Nanobody variants against an HNH domain-containing protein

A phenylalanine, the first of an adjacent pair flanked by cysteines, sits in a loop of our target, an HNH domain-containing protein. A 122-residue nanobody faces this loop and a nearby helix. Every structure and binding effect we discuss comes from computation, not from measurement.

Target sequence: MSRYNRYMSKLQSDTDCCFFCGSPRMLEWHHIFGAANKKNSEKYGLMVRLCHNCHNEPPHGVHHNAELMRSLRRHGQIVFEETHSREEFRKIFGRNYIEAD

Starting nanobody: EVQLVESGGGLVQPGGSLRLSCAASGFTFRHYYDSWVRQAPGKGLEWIGMINSYGFALYNPSLESLVTISRDNSKNTLYLQMNSLRAEDTATYYCARLEWDDDADRNVPVYWGQGTTVTVSS

The predicted pose of the binder on its target:
């Protein structure tokens, strides 16, 4: 039971439901910033729980919806900047999701 | 058990901006969303967007460039910022709280505010 909550989330205090839809079923951890930034997402708690449909199921899952993915990444940056500067975010994650480049 | 009260409506000139508030009171045991919806005179309901209890917002794509939804957890209040208002934005604006419904296997609107009226007119 507690073993299944491997990560922590700075965005979501109740990780027993989907961050997008609230469903308690088929929950998976999602790294807000993936690829080279997976470890940084884990370190700073930029993680959310998503049900399978919202995580991976076409056409509405976050991996199949670029606008939703960018909206989530923008939100992740906002949460990070509650305790860190924008300069720190850009240095660690390499982009700015809040302001146009 | 939850009450929602909208405020901030009124008369505004075309091109202007307005911020609406929705003060929430009461208690919700499960994950929820708050939503903004509007109804122009003689028309049906139009969804504007929603924000979950953690502050993540999603928008109607046709309105996304004109509106911003935000939340102040210390005041238990959500906001709708509207910019570049036009006559067609004249409507009654409602907030609603959506809660997970196990029987429907989805979020359903459970609580509605009384609405606040915005009139965009010179």
């Amino acid at each position: 039971m507690s073993r299944y909550n491997r990560y922590m989330s700075k965005l979501q205090s109740d990780t027993d439901c989907c961050f997008f839809c609230g469903s308690p079923r088929m929950l998976e951890w999602h790294h807000i910033f993936g690829a080279a930034n997976k470890k940084n997402s884990e370190k700073y708690g930029l993680m959310v729980r998503l049900c399978h449909n919202c995580h991976n199921e076409p056409p509405h899952g976050v991996h199949h919806n670029a606008e939703l993915m960018r909206s989530l990444r923008r939100h992740g940056q906002i949460v990070f900047e509650e305790t860190h500067s924008r300069e720190e975010f850009r240095k660690i994650f390499g982009r700015n999701y809040i302001e146009a480049d | 058990e939850v009450q929602l009260v909208e405020s901030g409506g009124g008369l505004v000139q075309p091109g202007g901006s307005l911020r609406l508030s929705c003060a929430a009171s009461g208690f919700t045991f499960r994950h929820y969303y708050d939503s903004w919806v509007r109804q122009a005179p003689g028309k049906g309901l139009e969804w504007i967007g929603m924000i979950n209890s953690y502050g993540f917002a999603l928008y109607n794509p046709s309105l996304e460039s004109l509106v911003t939804i935000s939340r102040d957890n210390s005041k238990n209040t959500l906001y709708l910022q509207m910019n570049s208002l036009r006559a067609e934005d004249t409507a009654t604006y409602y907030c609603a709280r959506l809660e997970w419904d196990d029987d429907a296997d989805r979020n359903v609107p459970v609580y509605w505010g009384q609405g606040t009226t915005v009139t965009v007119s010179s």

That phenylalanine is the target's Phe19, counting sequentially, as we also do along the nanobody. Each candidate is built from and compared with the baseline, the best design so far.

1. Does N52D/Y54N help or hurt? In the binder's CDR2, Asn52 hydrogen-bonds to the backbone of target Phe19, while Tyr54 rests against target Gln12, Ser13 and Phe19 and bonds to the Asp14 backbone. It is predicted to hurt, so the baseline stands. The candidate cannot be placed reliably on the target, and we cannot divide the blame between the substitutions.

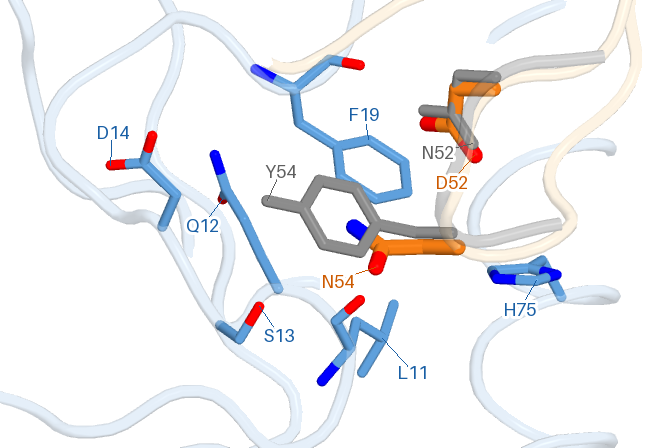
N52D/Y54N overlaid on the baseline pose, with old side chains gray, new ones orange and target residues, including Asp14 and Phe19, blue. Dashes in these pictures mark polar contacts in a single prediction; the text goes by what most predictions agree on, which may be fewer bonds.

2. In what direction, if any, would H31S move binding? The binder's His31, in CDR1, lies against target Cys17 and Gly22. Predicted binding stays about level, and we keep histidine. Serine only grazes target Asp14 and Cys17, while binder Tyr33 and Tyr54 adjust their backbone hydrogen bonds, perhaps offsetting the lost packing.

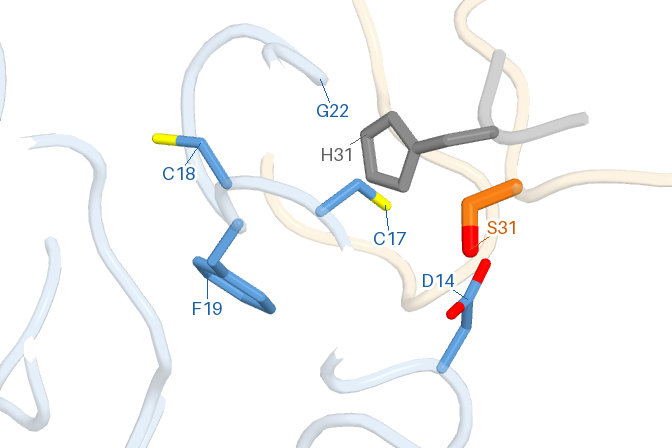
H31S beside target Asp14, Cys17 and Gly22.

3. Would N52Y hurt the nanobody's grip? It puts a large ring where binder Asn52 bonds to the target's Phe19 backbone. Yes, it is predicted to hurt, and asparagine stays. No dependable pose emerges, but tyrosine may be too bulky for a spot occupied by a small amide.

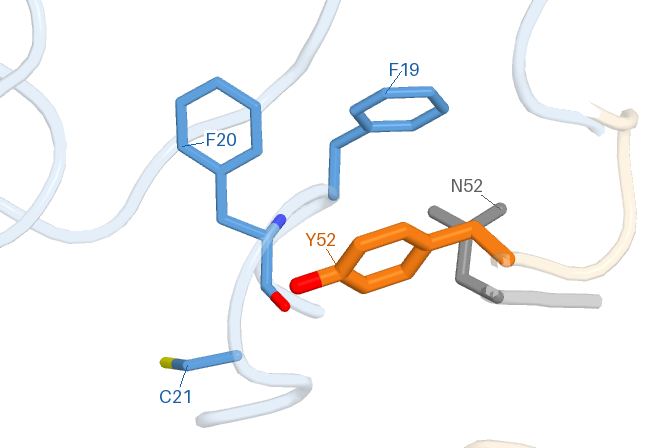
N52Y overlaid on the baseline pose, near target Phe19, Phe20 and Cys21.

4. Should we worry that F56M/W100H might wreck binding? The binder's Phe56, in CDR2, touches target Phe19 and Phe20 and the helix residues Leu68, Ser71, Leu72 and His75; its Trp100, in CDR3, covers target Cys21 through Pro24. No, predicted binding is about the same, and the baseline holds. The nanobody sits differently, with Met56 touching only target Phe19 and Phe20, and His100 contacting and hydrogen-bonding to target Ser23. The new arrangement may compensate for the smaller side chains.

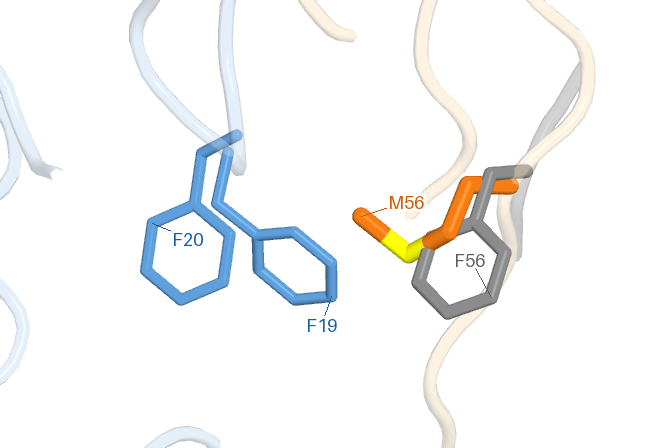
F56M near target Phe19 and Phe20, with the old binder overlaid on the new pose.

5. Suppose I claim that Y33F makes a better binder: do you agree? The binder's Tyr33, in CDR1, leans on target Phe20 and Cys21 and hydrogen-bonds to the backbone from Phe19 through Cys21. The prediction agrees, and Y33F enters the baseline. Phe33 gives up those bonds but covers target Phe20, Cys21 and Gly22. Binder Asn52 gains packing against Phe19, binder Asp102 forms a salt bridge with target Arg25, and binder His31 leaves Gly22. The ring probably settles better without a hydroxyl to bury.

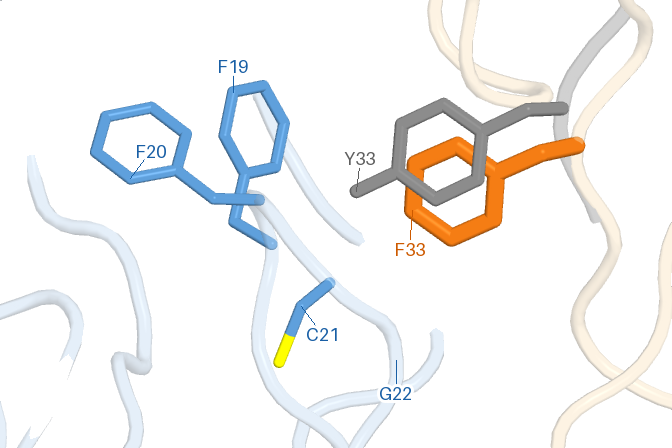
Y33F against target Phe19 through Gly22.

6. In which direction does N52F push binding? The binder's Asn52 now both touches target Phe19 and bonds to its backbone. Steeply downward, by prediction, so we keep asparagine. There is no trustworthy pose to inspect, though phenylalanine adds bulk and its side chain cannot hydrogen-bond, either of which could matter.

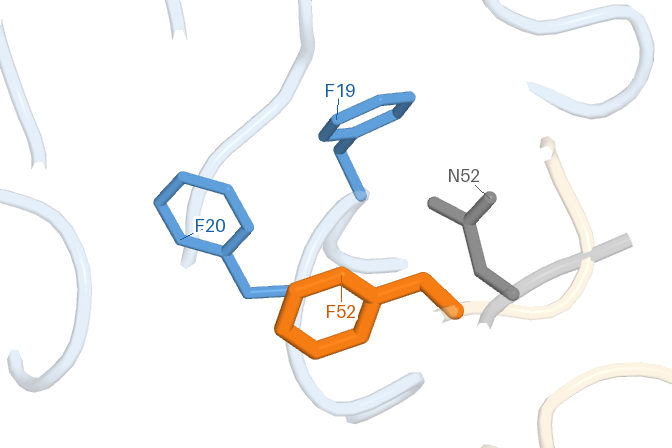
N52F beside target Phe19 and Phe20.

7. Does Y54K help or hurt? The binder's Tyr54 lies against target Leu11, Gln12, Ser13 and Phe19 and bonds to the Asp14 backbone. It hurts predicted binding badly and is set aside. The candidate's placement is uncertain; a flexible, charged lysine is presumably a poor substitute for a flat ring with a polar tip.

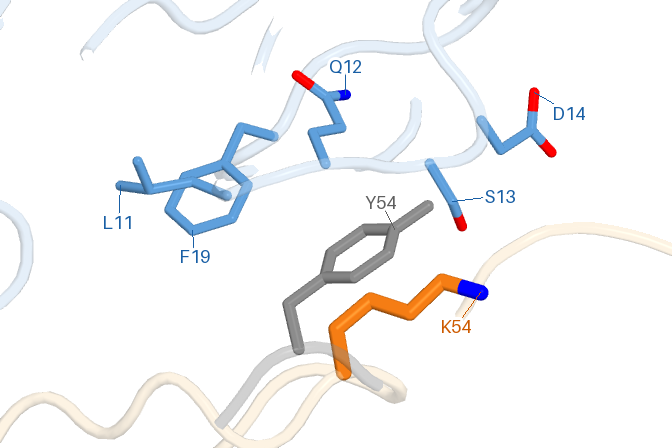
Y54K near target Leu11 through Asp14 and Phe19.

8. Which way, if any, would N52M/F56R move binding? Binder Asn52 holds the target's Phe19 backbone, and binder Phe56 spans the phenylalanine pair and the helix. Far downward, the calculation says, and neither substitution is kept. No reliable pose results. Losing the amide and bringing charge into a largely oily patch are both plausible causes, which this candidate cannot separate.

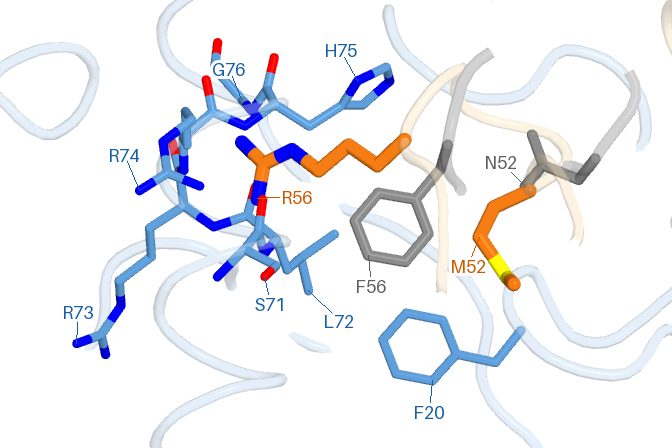
N52M/F56R overlaid on the baseline pose, near target Phe20, Ser71, Leu72 and His75.

9. Would H31S hurt how the present baseline sticks? Here the binder's His31 touches only target Cys17. No, it is expected to help, and we carry it forward. Ser31 hydrogen-bonds to target Asp14, apparently outweighing a new approach between the like charges of binder Glu64 and target Glu67. Notice that the same substitution makes little difference alongside binder Tyr33: its value depends on its neighbours.

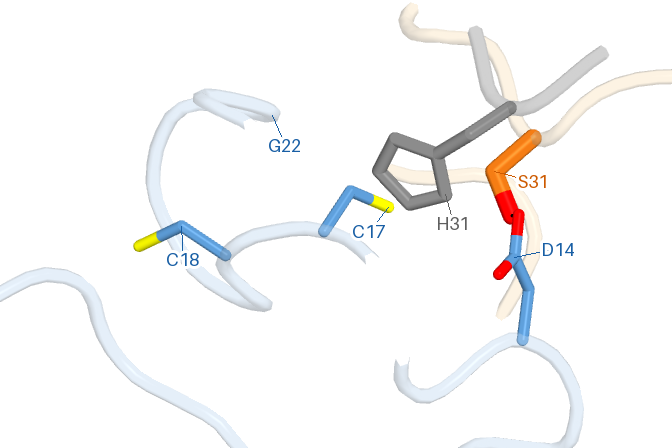
H31S with target Asp14, Cys17, Cys18 and Gly22.

10. Is there reason to fear N52D/F56I? Again, binder Asn52 bonds to target Phe19, and binder Phe56 bridges loop and helix. Yes, binding is predicted to worsen greatly, leaving the baseline unchanged. Without a credible pose we have only chemistry: aspartate cannot donate a hydrogen bond as asparagine does, and isoleucine lacks the ring's reach. Either could be responsible.

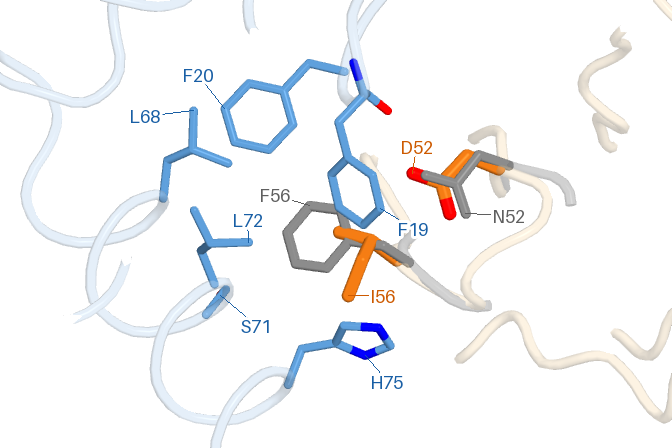
N52D/F56I overlaid on the baseline pose, with target Phe19, Phe20, Leu68 and Leu72.

11. Would you agree that S31Y improves on the baseline? It replaces the binder serine that bonds to target Asp14. The prediction disagrees: binding is far worse, and serine stays. Tyr31 touches target Cys17, Cys21 and Gly22 and bonds to the Phe19 and Phe20 backbone, so the contacts alone hardly explain the drop. Losing the Asp14 bond, or crowding beside binder Phe33, may cost more than they return.

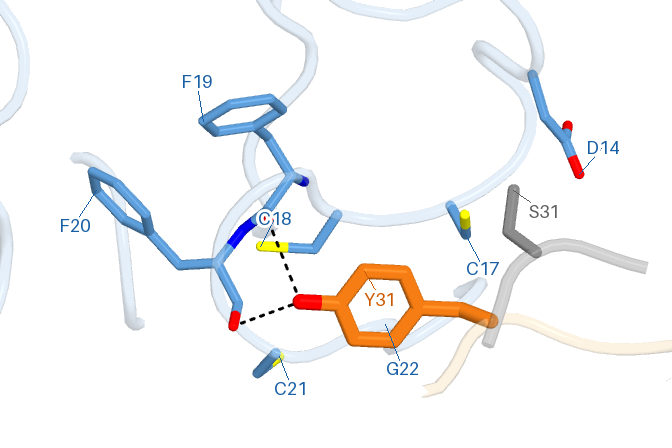
S31Y beside target Asp14 and Cys17 through Gly22.

12. Where does F33T push binding? The binder's Phe33 covers target Phe20, Cys21 and Gly22. Computed binding falls sharply, so phenylalanine remains. Threonine merely brushes Phe20, and hydrogen bonds vanish between binder Ser31 and target Asp14 and between binder Tyr54 and target Ser13. The ring seems both to fill space and to steady the surrounding contacts.

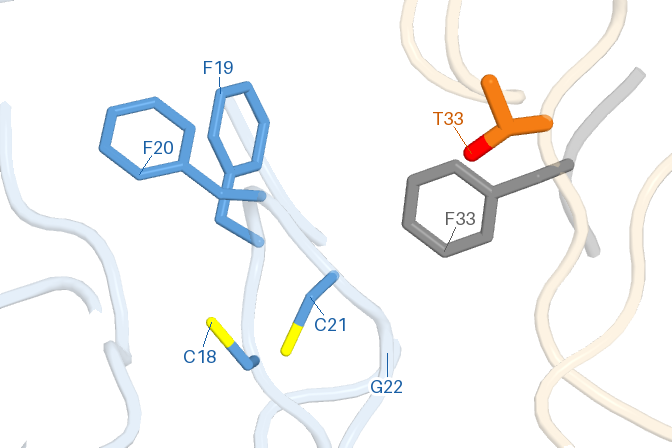
F33T facing target Cys18 through Gly22.

13. Does M50Q/N107L help or hurt? The binder's Met50, in CDR2, just reaches target Phe20, and its Asn107, in CDR3, bonds to the target's Cys21 backbone. It is predicted to help, and both substitutions join the baseline. Gln50 still only skims Phe20, Leu107 now rests against Cys21, and binder Glu64 is no longer close to target Glu67. Leucine may suit the fairly nonpolar cysteine, but neither substitution can take the credit alone.

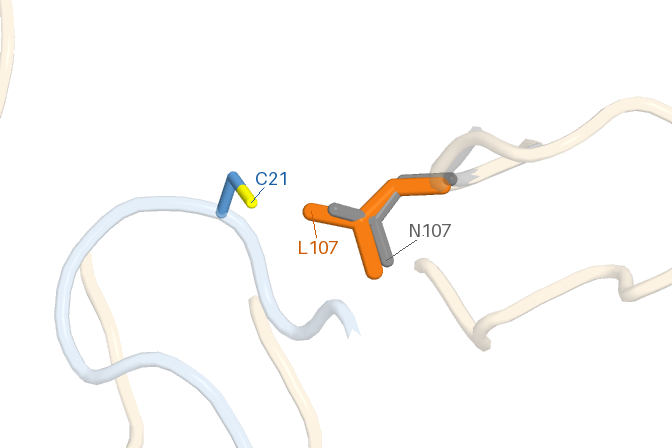
N107L next to target Cys21.

14. In what direction, if any, would Y54L move binding? The binder's Tyr54 contacts target Leu11, Gln12 and Phe19 and bonds to the Ser13 and Asp14 backbone. A long way down, in the model, so tyrosine stays. Leucine retains Leu11 and Gln12 and gains a backbone hydrogen bond with target His75, but loses Phe19 and tyrosine's bonds; binder Ser31 also releases Asp14. Hydrophobicity alone appears insufficient here.

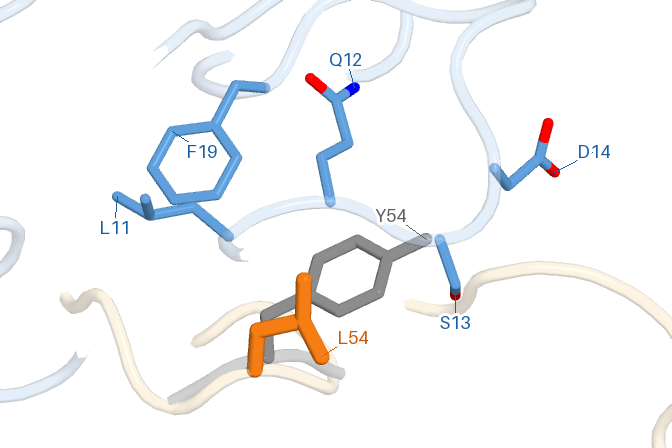
Y54L among target Leu11 through Asp14 and Phe19.

15. Would Y54F weaken the nanobody's hold? It removes just the hydroxyl from binder Tyr54, the residue bonded to the target's Ser13 and Asp14 backbone. Yes, the predicted loss is large, and the baseline stands. Phe54 touches target Leu11 through Asp14 and Phe19 without hydrogen bonding, while binder Ser31 loses its Asp14 bond and binder Asn52 its Phe19 packing. Unlike the hydroxyl at binder position 33, this one probably anchors the interface.

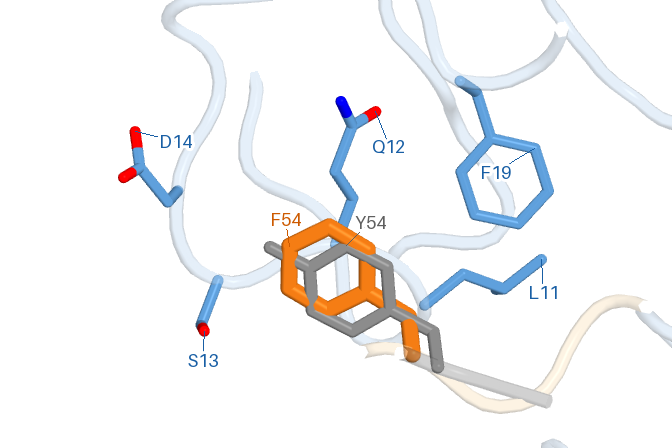
Y54F alongside target Leu11 through Asp14 and Phe19.

16. Should we worry about Q50R/W100Y? Binder Gln50 lightly touches target Phe20, and binder Trp100 lies across target Cys21 through Pro24. Yes, binding is predicted to worsen, and we keep neither. Arg50 bonds to the target's Phe20 backbone and Tyr100 to target Arg25, but the smaller ring leaves Cys21. Lost packing or the cost of accommodating arginine's charge might outweigh the new bonds.

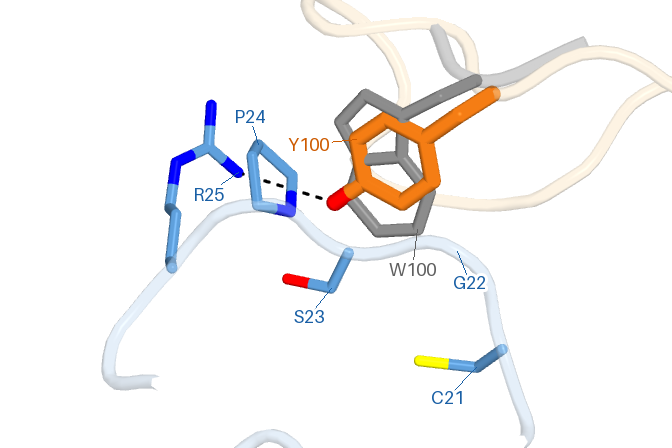
W100Y over target Cys21 through Arg25.

17. If I say N52I gives a better binder, do you agree? It replaces the binder asparagine that touches target Phe19 and bonds to its backbone. The prediction disagrees, putting it far below the baseline, which we retain. No pose is convincing, but the loss of a compact hydrogen-bond donor would fit every replacement we have seen here.

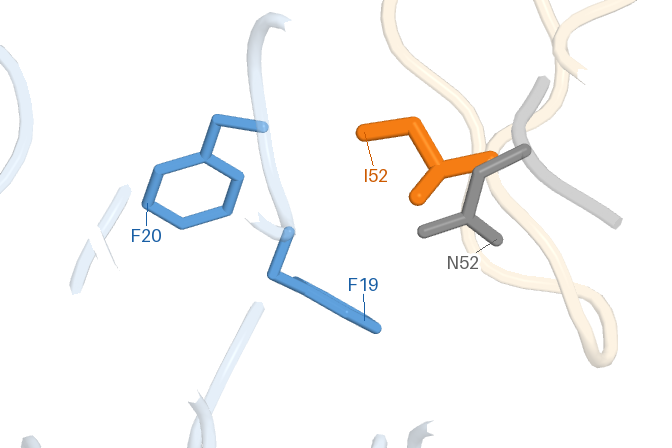
N52I near target Phe19 and Phe20.

The best design overall is candidate 13, carrying H31S/Y33F/M50Q/N107L. It is predicted to bind far better than the start, and its interface is modelled with confidence.

Final nanobody: EVQLVESGGGLVQPGGSLRLSCAASGFTFRSYFDSWVRQAPGKGLEWIGQINSYGFALYNPSLESLVTISRDNSKNTLYLQMNSLRAEDTATYYCARLEWDDDADRLVPVYWGQGTTVTVSS

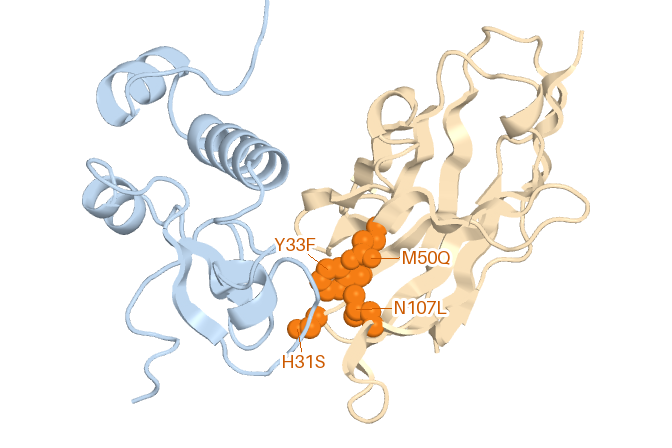
The final complex, with the target pale blue, the binder pale orange and side chains that differ from the start as orange spheres.

So what does this target want? The predictions favor a binder that grips exposed loop backbone while covering the nonpolar surface around target Phe19, Phe20 and Cys21. In CDR2, that means a small amide at 52 for the target's Phe19 backbone and tyrosine, hydroxyl included, at 54 for the Ser13 and Asp14 backbone. In CDR1, they favor phenylalanine at 33 and, alongside it, serine at 31 to reach target Asp14.

Binder Phe56 bridges to the helix and Trp100 covers target Cys21 through Pro24, although methionine and histidine together do about as well in another pose. Binder Gln50 and Leu107 are favored as a pair. The predictions argue against bulky or hydrophobic replacements at 52, losing tyrosine at 54, a large ring at 31 and a small side chain at 33. Nor do they reward hydrogen bonds for their own sake: dropping a hydroxyl improves computed binding at 33 and severely weakens it at 54.